# A minibinder against D-aminoacyl-tRNA deacylase

The starting design is an 84-residue minibinder that lays a strand, a loop and a helix against D-aminoacyl-tRNA deacylase from Desulforudis audaxviator. All structures and binding outcomes here are predicted, not measured.

Target sequence: MRAVVQRVSRGVVTVGEETVGEIGHGFVVLLGVGREDTPDDAAYLAEKIANLRVFADENGKLNRSVLENGGSVLVVSQFTLFGDCRKGRRPGFSAAAPPERAVELYAEFVRRLAALGVPTAQGRFQEHMEVLIVNDGPVTLILDSRKLF

Starting design: DEREEALVVELESKGFEILDMEVDEKKKLFTLKAKTASGKEITAYVTVDKNKPVTYRIPNNLTADEWVALSAFLYNFSLAYIAQ

The predicted pose of the binder on its target:
């Protein structure tokens, strides 16, 4: 399971002109589900993201998690995160799970974040979405539960 | 300026083909039209307003590497533009 994690002061996801998800400060998380992923991959990434120390404490040091900072997470599905150009100039997406599997593990990830006490919002699965990011940083991380990088 | 040119070169080195770049001075908005390394045509936006936080809008159809490259470009382009 692969995630792009962006620290924000505000995040919004739209389908056309419709707002389908919105948070204040916290993270926008773009989530891609891999073909070999299990619920354990969702649990691993949810725990990792909830406990990332990328928020400033009272001394200006990045010692706080999104939980400790009282932030929220906006989860956006993006199967294209598994784009791979290693075999040529055209990316392959064969590592991405089919939609019916992906939606289950996407829901598992969201459920696990909420169970950790992180307020969560989400996009609309399989829709063409635009992500609006009010940048807080920048802090942008790529995480992979299989640790391929 | 030279920073803007260097940012364009770096984005292109990540496999983007820039189709159009435009600043709307009234809206204080930069618009990028590009073809991604995967061949998708996209439009992305970033604010160029020194009085407001950097805000960008990106479609959800990028690879992880494309997202990181594009978001870094938009952020740094905004900073370079408003510093002029």
């Amino acid at each position: 399971m692969r995630a792009v994690v962006q620290r924000v002061s505000r995040g919004v996801v739209t389908v056309g002109e419709e707002t389908v998800g919105e948070i204040g400060h916290g993270f926008v998380v773009l989530l891609g589900v891999g073909r070999e992923d299990t619920p354990d991959d969702a649990a691993y990434l949810a725990e990792k993201i909830a406990n990332l120390r990328v928020f400033a404490d009272e001394n200006g040091k990045l010692n706080r998690s999104v939980l400790e900072n009282g932030g929220s997470v906006l989860v956006v599905s993006q199967f294209t995160l598994f784009g791979d150009c290693r075999k040529g100039r055209r990316p392959g997406f064969s590592a991405a799970a089919p939609p019916e599997r992906a939606v289950e593990l996407y829901a598992e990830f969201v459920r696990r974040l909420a169970a950790l006490g992180v307020p969560t919002a989400q996009g609309r699965f399989q829709e063409h979405m635009e992500v609006l990011i009010v940048n807080d940083g920048p802090v942008t991380l790529i995480l992979d539960s299989r640790k391929l990088f | 300026d030279e920073r803007e040119e260097a940012l364009v070169v770096e984005l292109e080195s990540k496999g983007f083909e820039i189709l159009d770049m435009e600043v709307d001075e009234k809206k204080k908005l930069f618009t990028l039209k590009a073809k991604t390394a995967s061949g998708k045509e996209i439009t992305a936006y970033v604010t160029v307003d020194k009085n407001k936080p950097v805000t960008y809008r990106i479609p959800n159809n990028l690879t992880a590497d494309e997202w990181v490259a594009l978001s870094a470009f938009l952020y740094n382009f905004s900073l370079a533009y408003i510093a002029q």

The binder's fourth strand pairs with the target, with backbone hydrogen bonds from V54, Y56 and I58 to target N135, I133 and V131. The following loop, N60 to T63, meets target S77, Q78, T80, G83 and M129. The second helix sets W67 against the hydrophobic target residues V4, L30, V131 and I133. Edited positions always belong to the binder, and each mutant is built from the working design, the best so far.

## Mutant 1

The edits are S to D at position 38, N to F at position 61 and W to F at position 67. S38 has no steady contact, N61 bonds through its backbone to target T80, and W67 covers the hydrophobic patch.

The result is a large predicted loss. F61 keeps the backbone bond, but F67 no longer reaches target V131, and binder A64 leaves target I142. Thinner packing may contribute, though no single edit can be blamed.

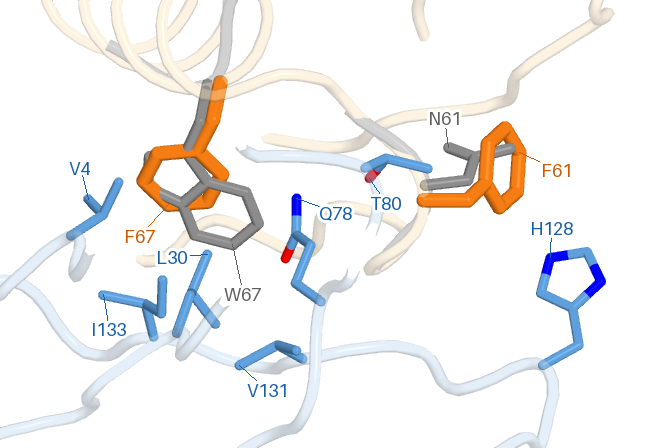
W to F at position 67 and N to F at position 61, old side chains gray and new ones orange, with target V4, L30, T80 and I133 in blue. Dashes in these pictures mark polar contacts in a single prediction; a bond that most other predictions lack is treated as absent in the text.

## Mutant 2

This mutant combines R to N at position 57, L to S at position 62, W to F at position 67 and Y to V at position 75. R57 forms a salt bridge with target E130, L62's backbone bonds to target Q78 and T80, W67 sits on the hydrophobic patch, and Y75 meets target N135, G137 and P138.

A large predicted loss follows, and the binder cannot be placed reliably. Removing a charge pair while shrinking three other interface residues plausibly takes away too much.

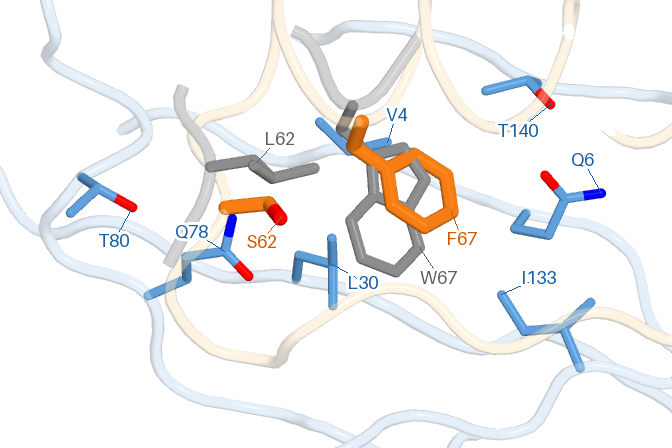
W to F at position 67 and L to S at position 62, overlaid on the earlier pose near target V4, L30, Q78 and T80.

## Mutant 3

The edits are S to A at position 38, T to V at position 55, Y to W at position 56 and W to F at position 67. S38 lacks a steady partner, T55 rests against target L132 and V134, Y56 contacts target Q6, I133 and N135, and W67 covers the hydrophobic patch.

The predicted loss is large, with no dependable binding geometry. Tryptophan is bulkier than tyrosine and lacks its hydroxyl, so it may disrupt the hydrogen bond to target Q6.

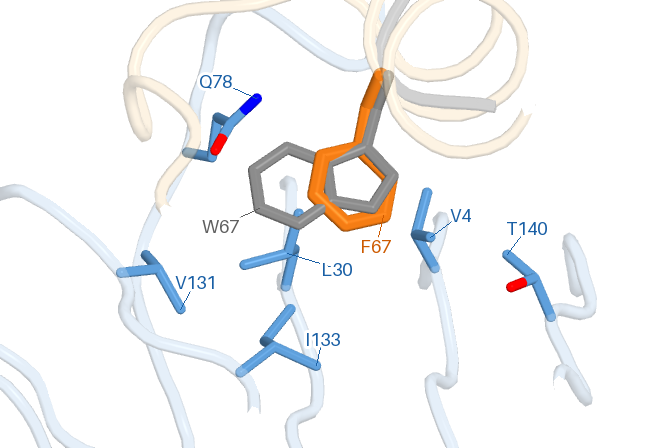
W to F at position 67, overlaid on the earlier pose beside target V4, L30, V131 and I133.

## Mutant 4

Here R to Q at position 57 joins N to Y at position 60 and L to A at position 62. R57 pairs with target E130, N60 hydrogen-bonds to the backbone of target S77 and M129, and L62 bonds to target Q78 and T80.

Together they bring a large predicted loss and an uncertain placement. A tyrosine ring probably cannot reproduce the compact asparagine's bonds, and glutamine cannot form a salt bridge.

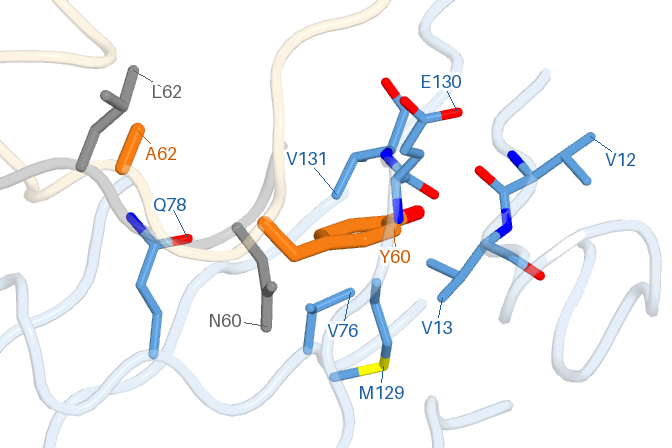
N to Y at position 60 and L to A at position 62, superimposed on the earlier pose near target Q78, M129 and V131.

## Mutant 5

The edits are S to D at position 38, I to K at position 58 and Y to F at position 75. S38 has no lasting contact, I58 pairs its backbone with target V131, and Y75 lies against target N135 and P138 while bonding to the backbone of target G137.

This is a large predicted loss, leaving no trustworthy complex. Lysine may put a charge beside hydrophobic surface, and phenylalanine has no hydroxyl to offer the target.

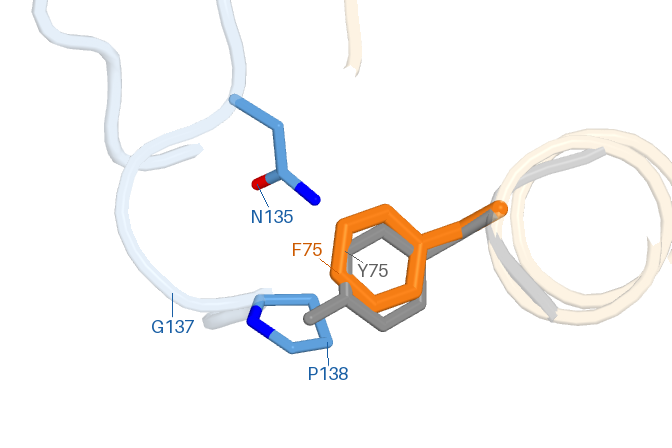
Y to F at position 75, overlaid on the earlier pose beside target N135, G137 and P138.

## Mutant 6

This mutant carries K to H at position 40, L to Y at position 62 and V to L at position 68. K40 grazes target T80, L62's backbone bonds to target Q78 and T80, and V68 touches target I142.

The outcome is a large predicted loss. L68 adds target T140, but H40 has no steady contact and Y62 keeps only the bond to target T80. Binder N61, A64 and W67 lose target T80, I142 and V131, respectively. The larger side chains may push the loop and helix out of position.

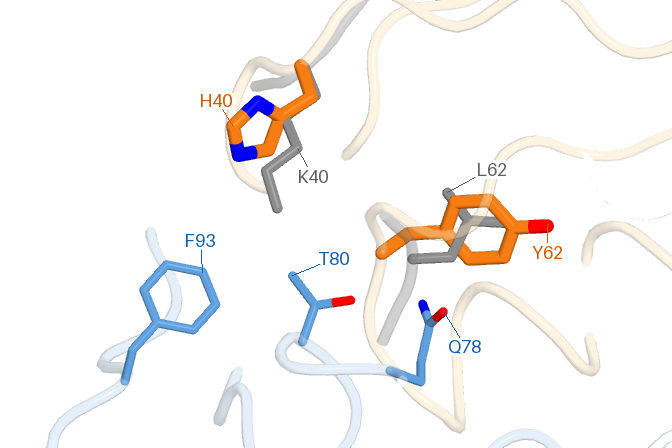
L to Y at position 62 and K to H at position 40, with target Q78, T80 and F93.

## Mutant 7

The edits are E to Q at position 12, S to D at position 38 and I to M at position 58. Of the old residues, only I58 engages the target steadily, through its backbone bond to target V131.

They yield a predicted gain, and all three enter the working design. M58 keeps the bond, neighbouring R57 adds packing against target L132, and Q12 and D38 have no steady contact. Flexible, nonpolar methionine may help the strand settle, although its effect is not isolated.

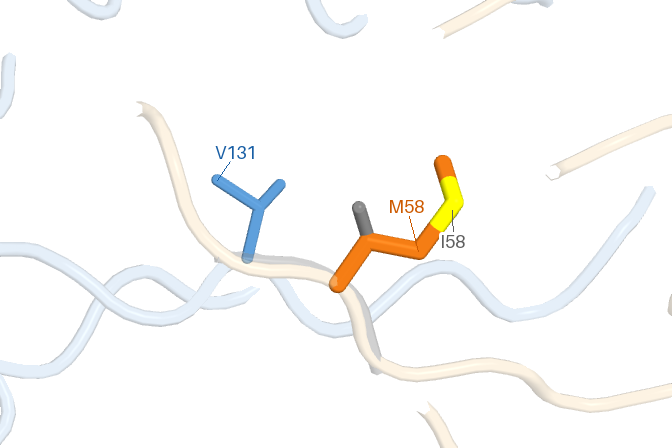
I to M at position 58, beside target V131.

## Mutant 8

D to S at position 1 and K to E at position 26 alter loops, while T to I at position 47 alters the third strand. None of the old residues holds a target contact.

The prediction is essentially unchanged, and the working design stays. The new residues find no partners either, which probably explains the tolerance.

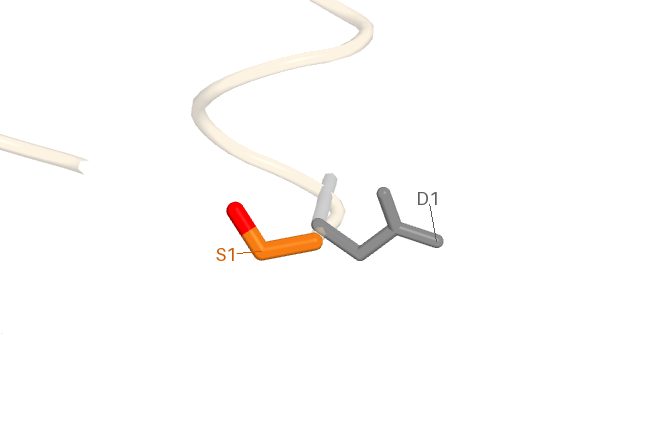
D to S at position 1, with no target residue near enough to draw.

## Mutant 9

The edits are V to I at position 54, R to Q at position 57 and P to L at position 59. V54 pairs with the backbone of target N135, R57 contacts target E130 and L132, and P59 brushes target Q78, M129 and E130.

A large predicted loss results, and the binder's position becomes uncertain. Glutamine gives up the positive charge, and removing proline may loosen the entry to the binding loop.

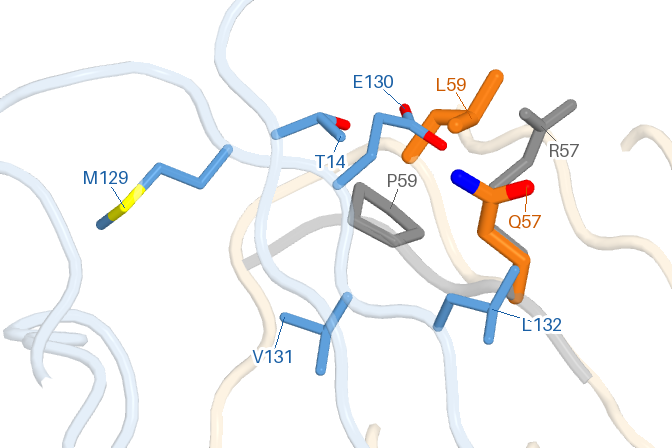
R to Q at position 57 and P to L at position 59, overlaid on the earlier pose near target M129, E130 and L132.

## Mutant 10

This mutant combines N to R at position 60, T to I at position 63, A to G at position 64 and Y to F at position 75. N60 bonds to the backbone of target S77, E127 and M129. T63 touches target G83, A64 target I142, and Y75 target N135 and P138.

The set gives a large predicted loss with no reliable interface. Arginine is probably too long for the asparagine's site, and glycine may fray the start of the helix.

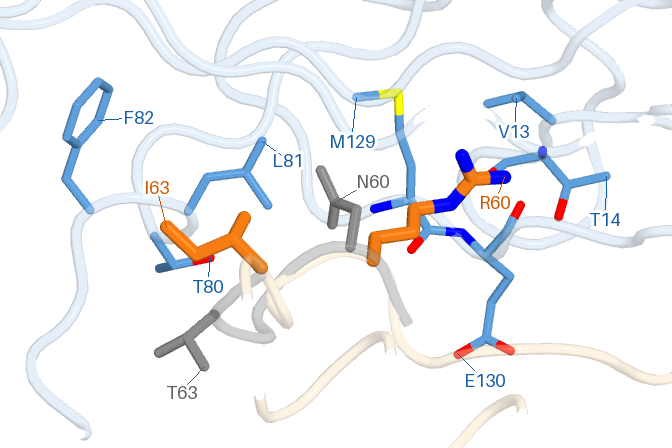
N to R at position 60 and T to I at position 63, superimposed on the earlier pose near target T80, L81 and M129.

## Mutant 11

The edits are T to L at position 55, R to Y at position 57 and D to F at position 65. T55 lies against target L132 and V134, R57 meets target E130 and L132, and D65 skims target I142.

The predicted loss is large, and the new contacts cannot be trusted. Trading polar residues for bulky, more hydrophobic ones removes the charge partner of target E130, which may be part of the cause.

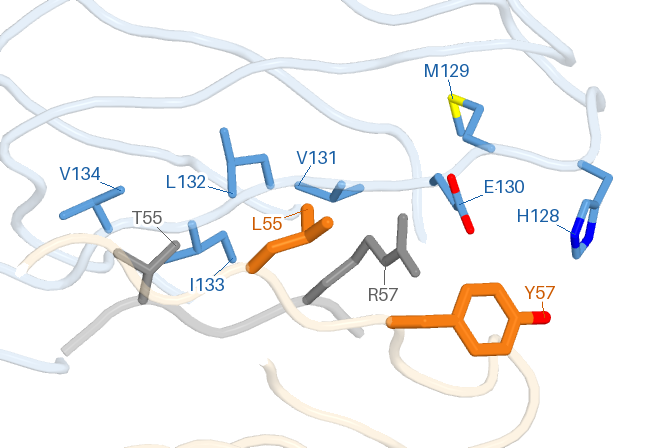
R to Y at position 57 and T to L at position 55, with target E130, L132 and V134.

## Mutant 12

Here P to K at position 59 accompanies L to T at position 62 and E to L at position 66. P59 lightly touches target Q78, M129 and E130, L62 bonds to target Q78 and T80, and E66 has no steady partner.

The mutant suffers a large predicted loss and finds no convincing placement. Because L62 bonds through its backbone, a change in loop shape is a plausible cause.

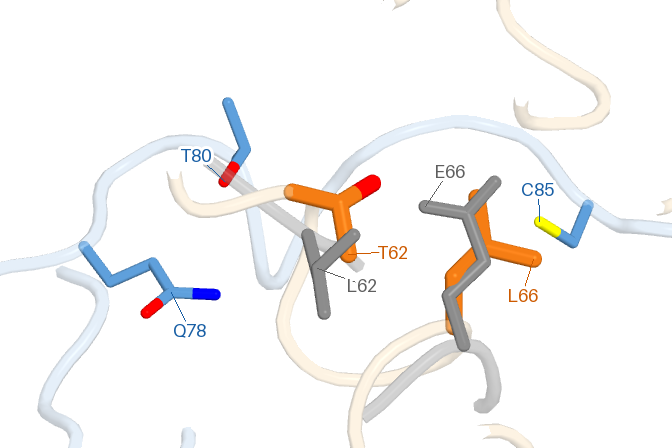
L to T at position 62 and E to L at position 66, overlaid on the earlier pose near target Q78, T80 and C85.

## Mutant 13

The edits are K to R at position 40, V to L at position 46, M to I at position 58 and S to A at position 78. Only M58 has a steady contact, its backbone bond to target V131.

Predicted binding holds about level, so none is kept. I58 retains that bond and R40 grazes target P91. Binder Y56 gains a bond to target N135 and N60 packs against target Q78, while N61 loses its bond to target T80. Position 58 appears to accept either nonpolar residue, which cautions against crediting methionine alone for mutant 7.

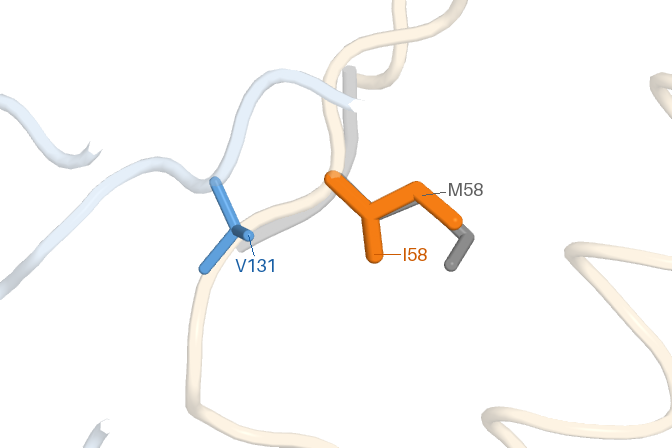
M to I at position 58, beside target V131.

## Mutant 14

This mutant carries P to D at position 53, V to L at position 54 and Y to N at position 56. P53 rests on target V134, V54 pairs with target N135, and Y56 contacts target Q6, I133 and N135.

The result is a large predicted loss without a dependable pose. Removing the proline and tyrosine rings likely strips away packing that supports this end of the strand pairing.

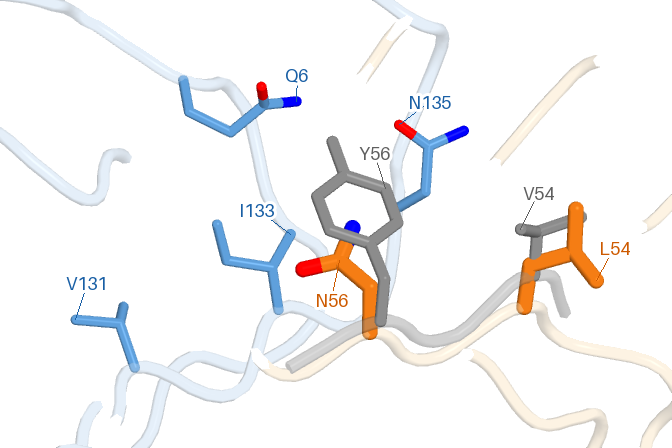
Y to N at position 56 and V to L at position 54, overlaid on the earlier pose near target Q6, I133 and N135.

## Mutant 15

The edits are E to L at position 4, E to K at position 22, F to L at position 30 and W to F at position 67. The first three sites have no steady target contact, while W67 touches target V4, L30, V131 and I133.

A predicted gain carries all four into the working design. F67 keeps the patch except for target V131, and the other three still lack contacts. Binder V54 and Y56 add bonds to target N135, Y56 loses its bond to target Q6, and A64 shifts from target I142 to L81. Phenylalanine evidently can serve here, so the losses in mutants 1 to 3 probably reflect the accompanying edits or the different background.

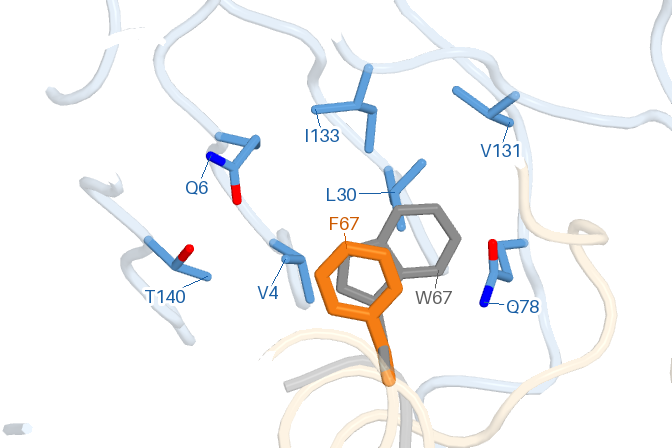
W to F at position 67, among target V4, L30, V131 and I133.

## Mutant 16

A to K at position 37 comes with A to Q at position 64 and F to L at position 67. A37 brushes target R89, A64 touches target L81, and F67 covers target V4, L30 and I133.

They produce a large predicted loss, with the binding mode unresolved. Leucine may underfill the patch, glutamine may crowd the helix's approach, and lysine may repel target R89, but these effects cannot be separated.

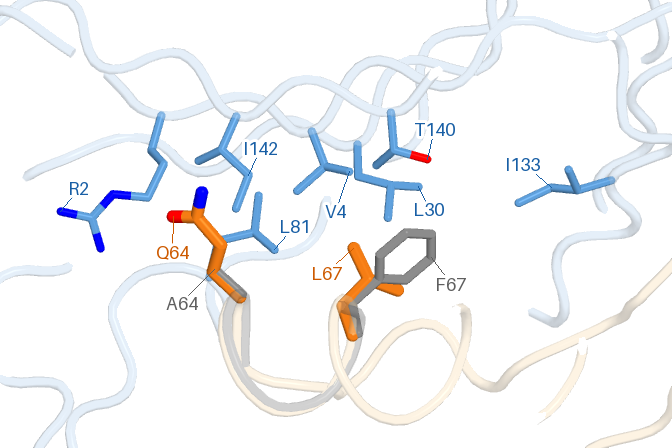
F to L at position 67 and A to Q at position 64, superimposed on the earlier pose near target V4, L30, L81 and I133.

## Mutant 17

The edits are D to S at position 1, V to L at position 46 in the third strand and I to V at position 82 in the second helix. None of these sites touches the target steadily.

The outcome is a predicted gain, and all three are kept. The new residues make no steady contact either. Binder Y56 regains its bond to target Q6, while N60 loses target E127 and A64 loses target L81. These contacts do not readily explain the gain.

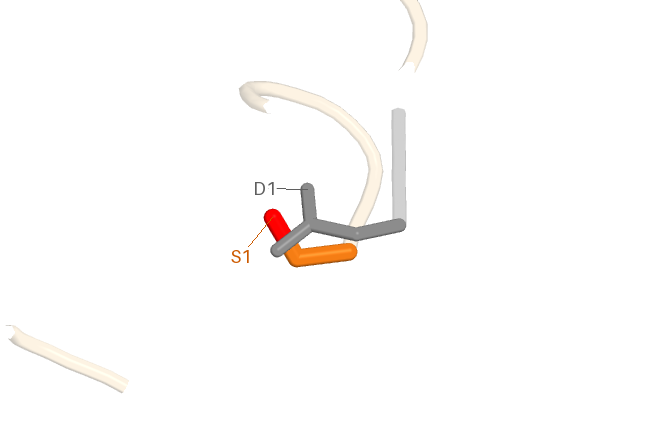
D to S at position 1, with no target residue close enough to show.

## The final design and what the target wants

Mutant 17 is the overall best, a large predicted gain over the start with a confidently modelled interface. It holds the edits of mutants 7, 15 and 17, and its D38 now rests against target C85.

Final design: SERLEALVVELQSKGFEILDMKVDEKKKLLTLKAKTADGKEITAYLTVDKNKPVTYRMPNNLTADEFVALSAFLYNFSLAYVAQ

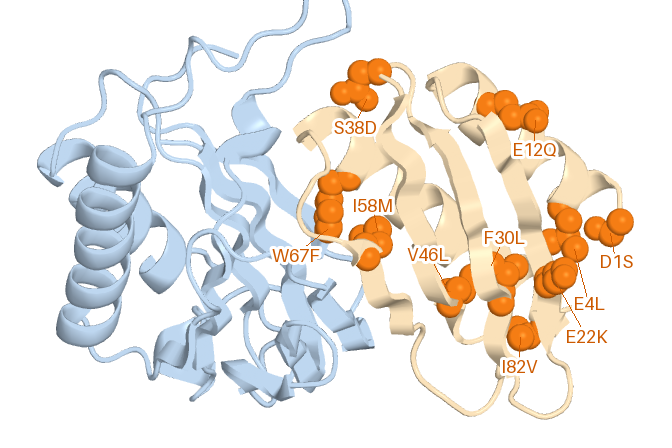
The whole final complex, with the target pale blue, the binder pale orange and side chains that differ from the start as orange spheres.

The predictions favor a binder strand whose backbone pairs along target V131 to N135. On the binder, they favor P53 and T55 for packing, a tyrosine at 56 that both packs and hydrogen-bonds, a positive arginine at 57 facing target E130, and nonpolar methionine or isoleucine at 58. The loop fares best with P59 to T63 intact, including the small polar N60 that bonds to target backbone. The helix fares best with a small residue at 64, an aromatic ring at 67 on the hydrophobic patch, valine at 68 against target I142, and tyrosine at 75 beside target G137 and P138.

The predictions argue against removing the charge at 57, adding one at 58, reshaping the loop or crowding the helix face, although each warning rests on edits made in combination. Every predicted gain preserves the chemistry of the interface, changing it conservatively or editing only residues outside it.